# Designing an antibody against ribosomal protein bS16

The target is small ribosomal subunit protein bS16 from *Rickettsia felis*.

Target sequence: MAVKIRLARGGAKKRPFYRVVVANATAPRDGDFLEKVGTYNPMLASDNSERVVLKKDRIEYWLGTGAKPTERVAKFIEQAGVTLPEKVKKEMEVKAKNRKVRPSKKEAKEA

Starting antibody Fv, numbered sequentially along each chain: VH: QVQLVQSGAEVKKPGASVKVSCKASGYTFTKLFMHWVRQAPGQGLEWMGYISPLSGRAKYHQNFKDRVTMTRDTSISTAYMELSRLRSDDTAVYYCARPPLSTGYSYAFGYWGQGTTVTVSS VL: DIVMSQSPSSLSASVGDRVTITCKSSQSLYDLVDEKNDLAWYQQKPGKSPKLLIYWASSRASGVPDRFSGSGSGTDFTLTISSLQPEDFATYYCQQWKDGVTFGQGTKLEIK

Here is the predicted structure of the unmutated complex.
């Protein structure tokens, strides 16, 4: 059973709002989840502290169990100052090298 | 049933270190963070920090971060708090504590150890 | 640190009285992820560990009598004991976990 840390869409039509959730990899994208560990409100400015809100201690727990964040969630985690496990960093680096378009550059930030 | 059993009372001189243990039972030790809280005589409660028993990483309150070390031994389901360079104002009861699972991993501490009295006197 | 201020610091009351203890925080305790206030109440008797009474501002912990209730939101919170019993004479603490953990200074409830 692979466990993922991913975005789940919420909010109103035309006003997207996301939950950051821990879920089984086989679960539907907007279906059941194990735990809500954050929120993402893309309508807020990038310097607004409520744009991305994370339960850092809960995310650290799930990363320790082997849960795999999606690339978007992994960047949020790094920006919050939580260190990603090395195997997650390596997987992101491999995916970034294989991607044709997206410039990807962020290393883990120390908290 | 969840139990947190702490080591016995200690008397220390200023400048020494003390290491308090907290043995957990009745749940999966690595699933929840273990917190440490102290209480000086006649005073309120003071949070010191926590450890993740799974990863061994700890977070300390800024007042203690230069003197406290939190560790654990998962093979015996035991957390430890070590406070170094003791002063007389470190005289307190030291508690380990954890939240109940029913609160969704909040930091509302439903389970407490019995407390360990540490007396620092010359 | 978020400062937690309790009032009163002490009070005297009789068995059967209704008692109210307040707690004010220096910042809002509303947690956007949990959609709840990160506030708990504890009871502590001399020589004993604290006992959790209320979490998320108004949720009663398991085994806690119905006479204990919590209310409030944001920065202002209240613990109410609707009909005091002899075993309720103790010190009460509020606690936040929105940012780190801090406790109020305590309210000592004494028999009149």

Every structure and outcome here is a computed prediction, not a laboratory measurement.

## Light-chain L32Y

Does light-chain L32Y raise, lower, or preserve predicted binding? It lowers it sharply. The leucine in CDR-L1 rests against target Glu50, whereas the tyrosine variant cannot be placed reliably on the target. The larger ring may not fit here.

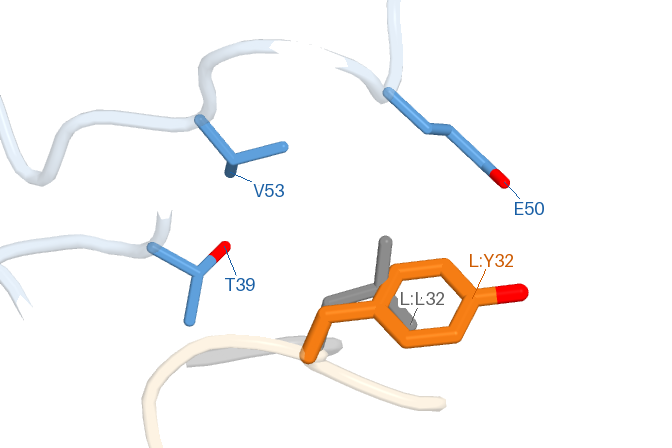
Light-chain L32Y near target Thr39, Glu50 and Val53, with the old side chain gray, the new one orange and target residues blue. Only one of the repeated predictions is pictured each time, with dashes for its possible hydrogen bonds; the discussion ignores those that don't recur across predictions.

## Heavy-chain K31L

What is heavy-chain K31L likely to do to binding? Likely diminish it. The lysine in CDR-H1 grazes target Arg58 and Tyr61, and leucine grazes only Tyr61. Such faint contacts do not explain the decline.

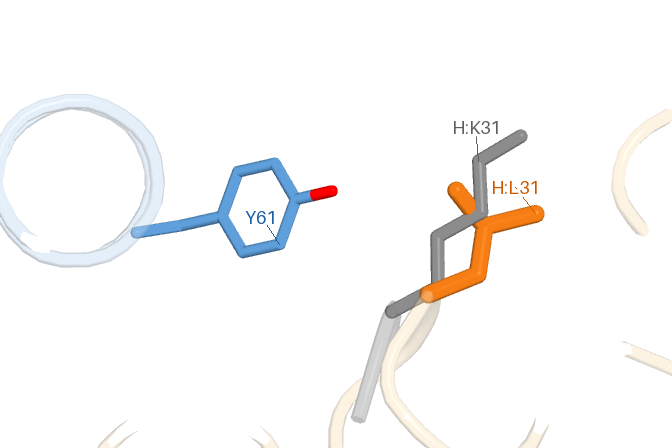
Heavy-chain K31L beside target Tyr61.

## Heavy-chain K31F

Would heavy-chain K31F make the binder better? Probably not; it looks worse. The ring only brushes target Tyr61. Heavy-chain Arg57 gains contacts with target Glu60 and Thr83, but heavy-chain Leu54 leaves Tyr61 and light-chain Asp31 loses its salt bridge to target Lys55, apparently a poor trade.

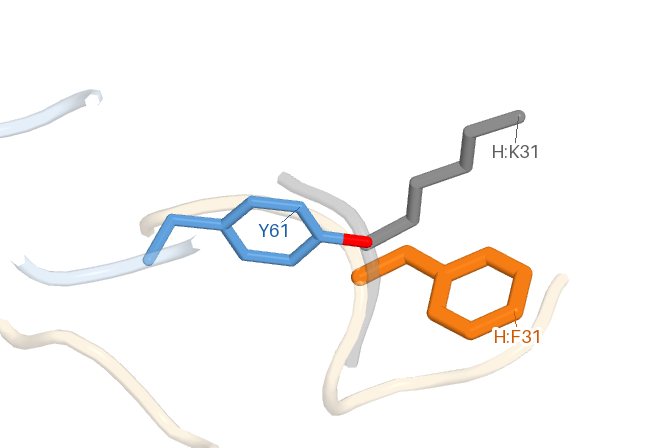
Heavy-chain K31F beside target Tyr61.

## Heavy-chain K31Y, L54W, R57Y and Y105E

What is the predicted binding outcome of heavy-chain K31Y, L54W, R57Y and Y105E? A large reduction. Beforehand, heavy-chain Leu54 covers target Tyr61, Gly64 and Thr65, and heavy-chain Tyr105 meets target Glu35 and Arg58. Afterward the complex is uncertain, and no single swap can be blamed.

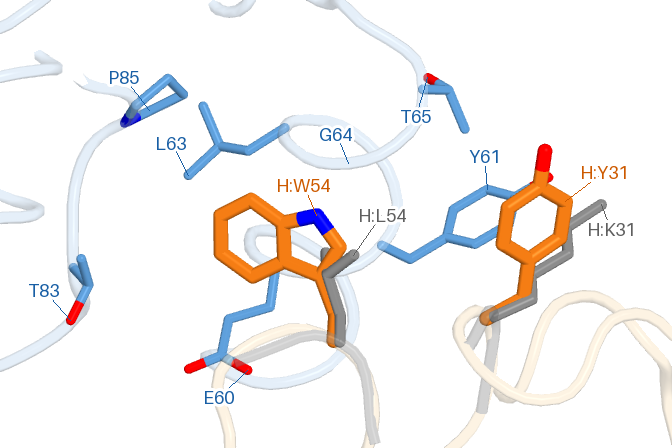
Heavy-chain L54W and K31Y near target Glu60, Tyr61, Gly64 and Thr65, with the old binder overlaid on the new pose.

## Light-chain S59T

Does light-chain S59T raise, lower, or preserve modelled binding? It preserves it. Neither side chain at this CDR-L2 position steadily reaches the target. Elsewhere, heavy-chain Lys31 gains a backbone hydrogen bond to target Tyr61, while heavy-chain Phe33 leaves target Asp57. The starting design remains the best so far.

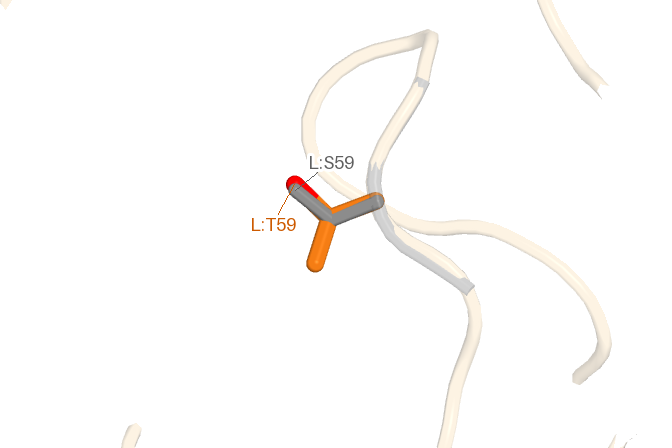
Light-chain S59T, with the old binder overlaid on the new pose and no target residue close enough to draw.

## Heavy-chain G104S and light-chain N37Y

What are heavy-chain G104S and light-chain N37Y likely to do to binding? Likely enhance it, and both are carried forward. The new serine brushes target Lys36, light-chain position 37 still makes no steady contact, and light-chain Glu35 loses its salt bridge to Lys36. These contacts do not explain the gain, though either swap might steady a loop.

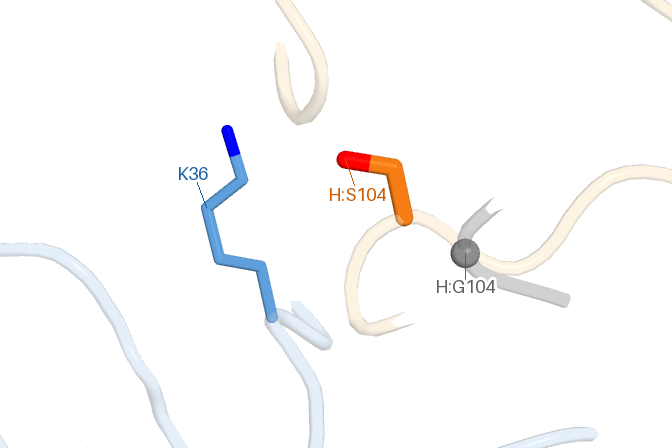
Heavy-chain G104S near target Lys36, with the old binder overlaid on the new pose.

## Heavy-chain L32V and S104G, light-chain D34N and Y37N

Would heavy-chain L32V and S104G with light-chain D34N and Y37N make the binder better? Probably not; it looks unchanged, so none is kept. Light-chain position 34 gives up its salt bridge to target Lys55, and the other swapped positions have little or no contact. New bridges from light-chain Glu35 and Asp38 to target Lys36 and Lys55, respectively, may compensate.

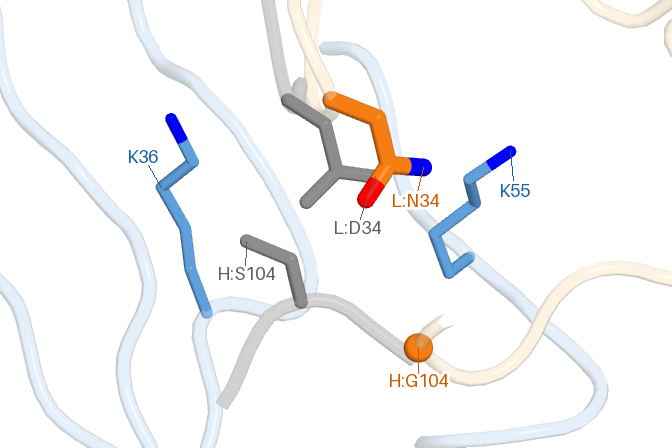
Light-chain D34N and heavy-chain S104G near target Lys36 and Lys55.

## Heavy-chain F33Y and Y105Q

What is the expected binding outcome of heavy-chain F33Y and Y105Q? A reduction. The new tyrosine hydrogen-bonds to the backbone of target Asp57 and Tyr61 but loses phenylalanine's contact with Arg58. The glutamine retains target Arg58 and loses target Glu35. Extra hydrogen bonds apparently fail to repay the lost packing.

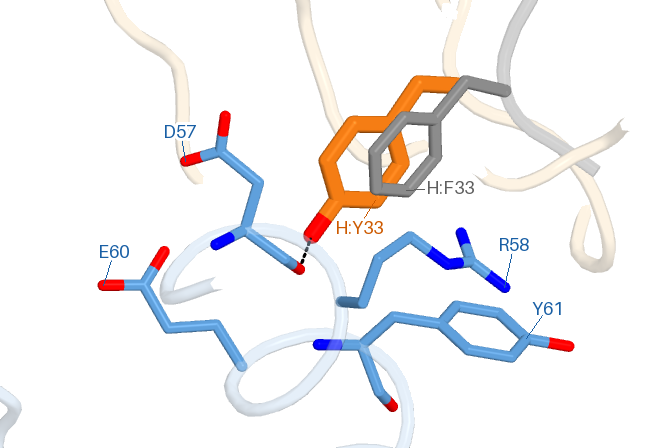
Heavy-chain F33Y among target Asp57, Arg58, Glu60 and Tyr61.

## Heavy-chain R57I and T103W

Do heavy-chain R57I and T103W raise, lower, or preserve predicted binding? They lower it. The threonine in CDR-H3 lies against target Leu34 and shares a backbone hydrogen bond with target Lys36, while the arginine grazes target Glu60. Neither replacement holds a contact. Tryptophan may be too bulky to sit along this target strand.

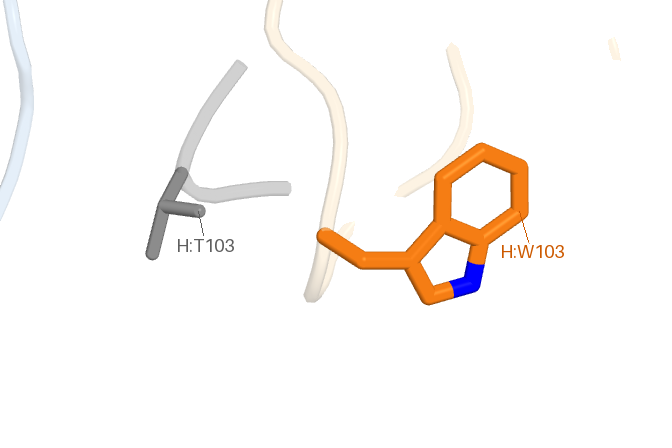
Heavy-chain T103W, with the old binder overlaid on the new pose and no target residue close enough to draw.

## Heavy-chain F33G

What is heavy-chain F33G likely to do to binding? Likely diminish it. The ring spans Asp57, Arg58 and Tyr61 on a target helix, and glycine has no side chain to fill that space. Other contacts rearrange, but seemingly cannot replace the ring's broad surface.

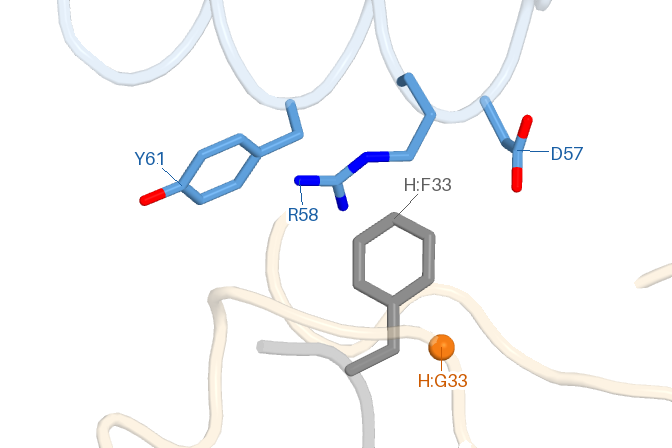
Heavy-chain F33G facing target Asp57, Arg58 and Tyr61.

## Heavy-chain K31T, P53V and L101Y, light-chain S59T

Would heavy-chain K31T, P53V and L101Y with light-chain S59T make the binder better? Probably not; it looks worse. Of these positions, only heavy-chain 31 touches the target, faintly both before and after. Heavy-chain Lys59 even gains a salt bridge to target Asp57, so the contacts leave this decline unexplained.

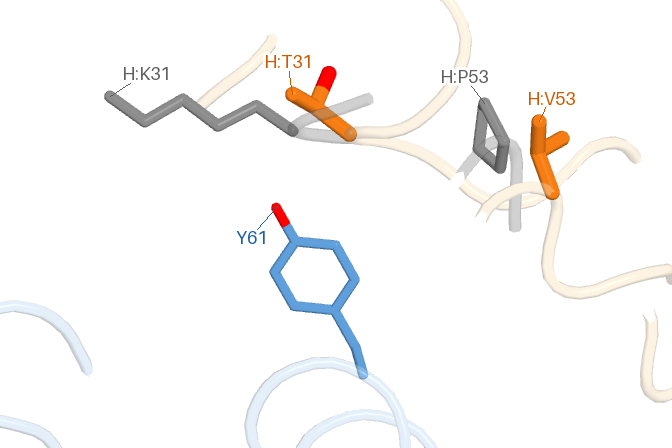
Heavy-chain K31T and P53V near target Tyr61.

## Light-chain V33E

What is the computed binding outcome of light-chain V33E? A large reduction. Valine nestles against target strand residues Lys36, Val37 and Gly38, as well as Lys55. With glutamate, no dependable complex emerges. Burying a charge in this snug spot is probably costly, despite the nearby lysines.

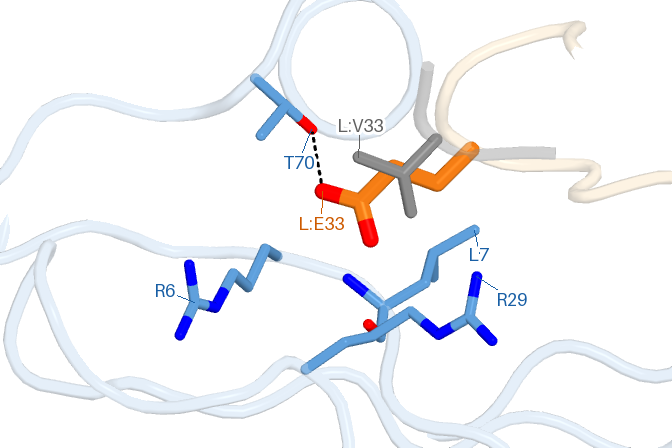
Light-chain V33E near target Arg6, Leu7, Arg29 and Thr70, with the old binder overlaid on the new pose.

## Heavy-chain S55L and S104G

Do heavy-chain S55L and S104G raise, lower, or preserve predicted binding? They probably lower it, though this is uncertain. Leucine adds packing against target Glu60, glycine gives up a faint touch on target Lys36, and heavy-chain Phe33 loses target Tyr61. The effects of the two swaps cannot be separated.

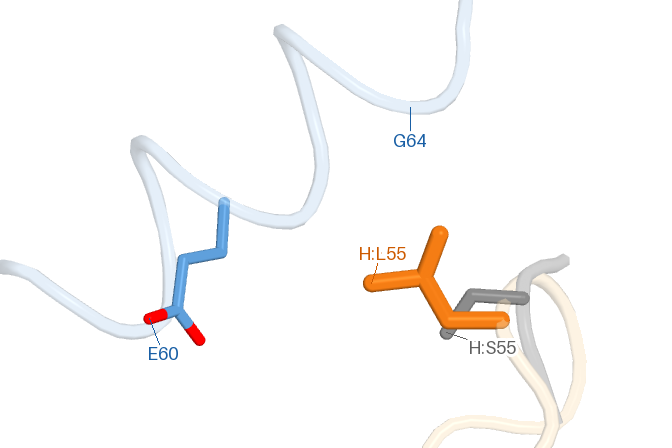
Heavy-chain S55L near target Glu60 and Gly64.

## Light-chain V33I

What is light-chain V33I likely to do to binding? Likely nothing, so valine stays. Isoleucine, also branched and nonpolar, keeps valine's contacts and adds target Val53 and Leu54. Polar contacts with target Lys55 and Asp57 are both gained and lost elsewhere, perhaps evening things out.

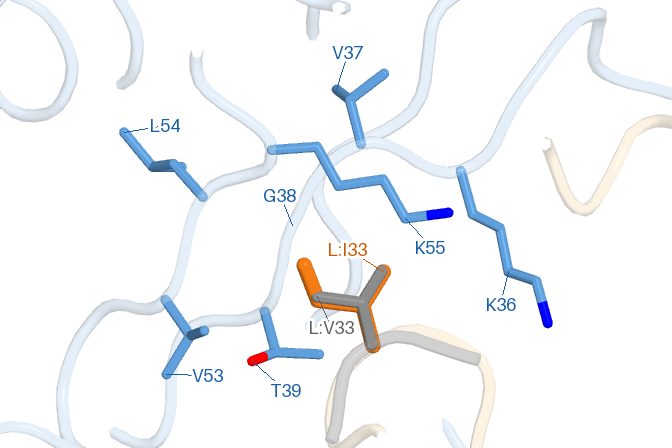
Light-chain V33I among target Lys36, Val37, Gly38, Val53, Leu54 and Lys55.

## Heavy-chain K31D, F33D and S104E, light-chain D34W

Would heavy-chain K31D, F33D and S104E with light-chain D34W make the binder better? Probably not; it looks far worse. The swaps remove the ring covering the target helix and an acid paired with target Lys55, and the binder's placement becomes unreliable. Repulsion between heavy-chain Asp33 and target Asp57 may contribute.

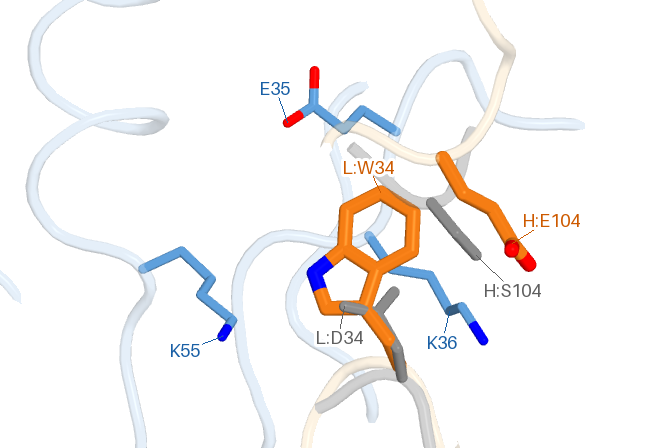
Light-chain D34W and heavy-chain S104E near target Glu35, Lys36 and Lys55.

## Heavy-chain Y50R and L54T

What is the predicted binding outcome of heavy-chain Y50R and L54T? A reduction. Arginine replaces tyrosine's hydrogen bond to target Asp57 with salt bridges to Asp57 and Glu60. However, threonine loses target Tyr61, heavy-chain Tyr105 loses its packing, and heavy-chain Tyr107 loses its hydrogen bond to Asp57. Those losses seem to outweigh the new bridges.

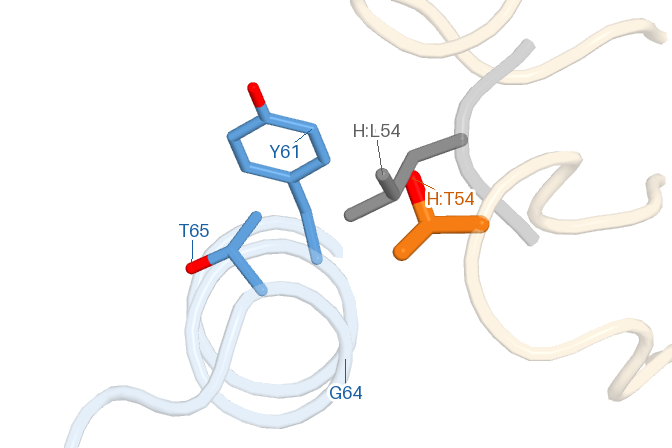
Heavy-chain L54T beside target Tyr61, Gly64 and Thr65.

## Heavy-chain F33I and S52E

Do heavy-chain F33I and S52E raise, lower, or preserve modelled binding? They lower it greatly. Isoleucine only skims target Asp57, where the ring also covers Arg58 and Tyr61. Glutamate brings negative charge close to target Asp57 and Glu60. Lost packing and repulsion could both hurt.

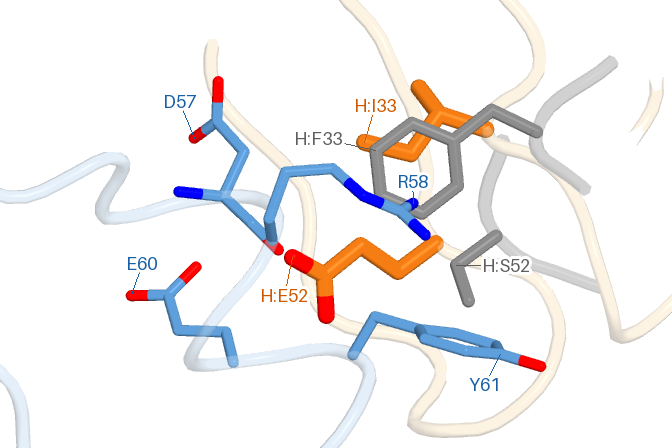
Heavy-chain F33I and S52E facing target Asp57, Arg58, Glu60 and Tyr61.

## Heavy-chain K31W

What is heavy-chain K31W likely to do to binding? Likely enhance it, making this the best design so far. Tryptophan only brushes target Tyr61, while light-chain Glu35 regains its salt bridge to target Lys36. Leucine and phenylalanine brush Tyr61 too, yet hurt the starting design, so local contacts do not explain the gain.

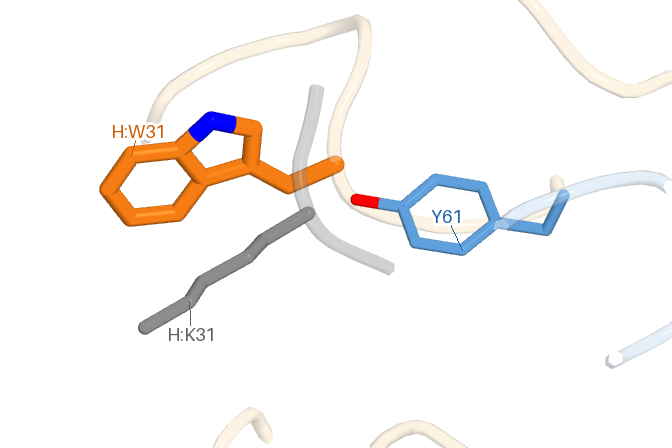
Heavy-chain K31W beside target Tyr61.

## Heavy-chain W31K, S52L and S55L, light-chain D34N

Would heavy-chain W31K, S52L and S55L with light-chain D34N make the binder better? Probably, yes, and all four are kept. Where the serines make no steady contact, heavy-chain Leu52 meets target Tyr61 and heavy-chain Leu55 meets target Gly64. The restored lysine grazes Tyr61, and the asparagine forfeits a salt bridge to target Lys55. Wider nonpolar coverage of the helix may explain the gain, though no swap is isolated.

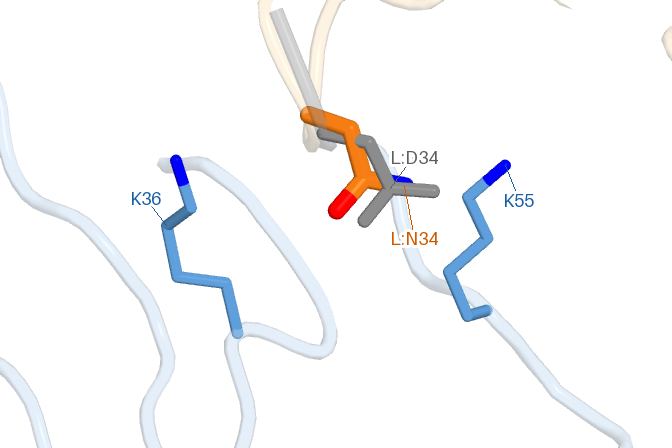
Light-chain D34N near target Lys36 and Lys55.

## The resulting design and what bS16 wants

This last variant is the best overall and is predicted to bind far better than the start. It carries heavy-chain S52L, S55L and G104S, plus light-chain D34N and N37Y.

Final sequence: VH: QVQLVQSGAEVKKPGASVKVSCKASGYTFTKLFMHWVRQAPGQGLEWMGYILPLLGRAKYHQNFKDRVTMTRDTSISTAYMELSRLRSDDTAVYYCARPPLSTSYSYAFGYWGQGTTVTVSS VL: DIVMSQSPSSLSASVGDRVTITCKSSQSLYDLVNEKYDLAWYQQKPGKSPKLLIYWASSRASGVPDRFSGSGSGTDFTLTISSLQPEDFATYYCQQWKDGVTFGQGTKLEIK

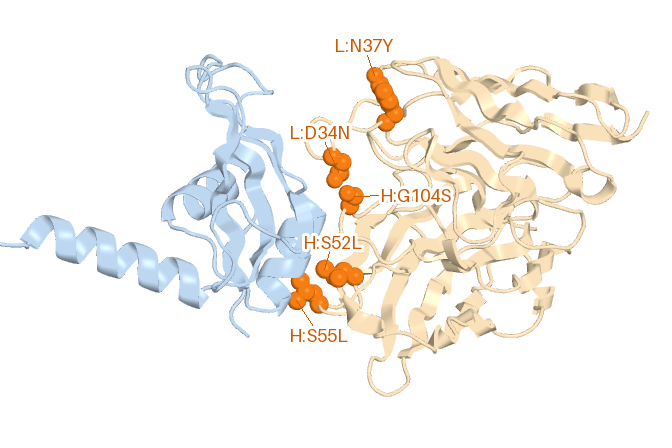
The whole final complex, with the target pale blue, the binder pale orange and side chains that differ from the start as orange spheres.

The predictions favor nonpolar coverage of the target helix around Tyr61 and Gly64, using phenylalanine at heavy-chain 33 and leucines at heavy-chain 52, 54 and 55. Around that patch, heavy-chain Tyr50 and Tyr107 hydrogen-bond to target Asp57, heavy-chain Arg57 pairs with target Glu60, and heavy-chain Tyr105 leans on target Arg58.

In the light chain, they favor valine or isoleucine at 33 against the target strand, leucine at 32 beside target Glu50, and aspartate at 31 facing target Lys55.

They disfavor glutamate at light-chain 33, tyrosine at light-chain 32 and removal of the heavy-chain Phe33 ring. Combined swaps also suggest avoiding acids near target Asp57 and Glu60, and not trading established packing for extra polar bonds.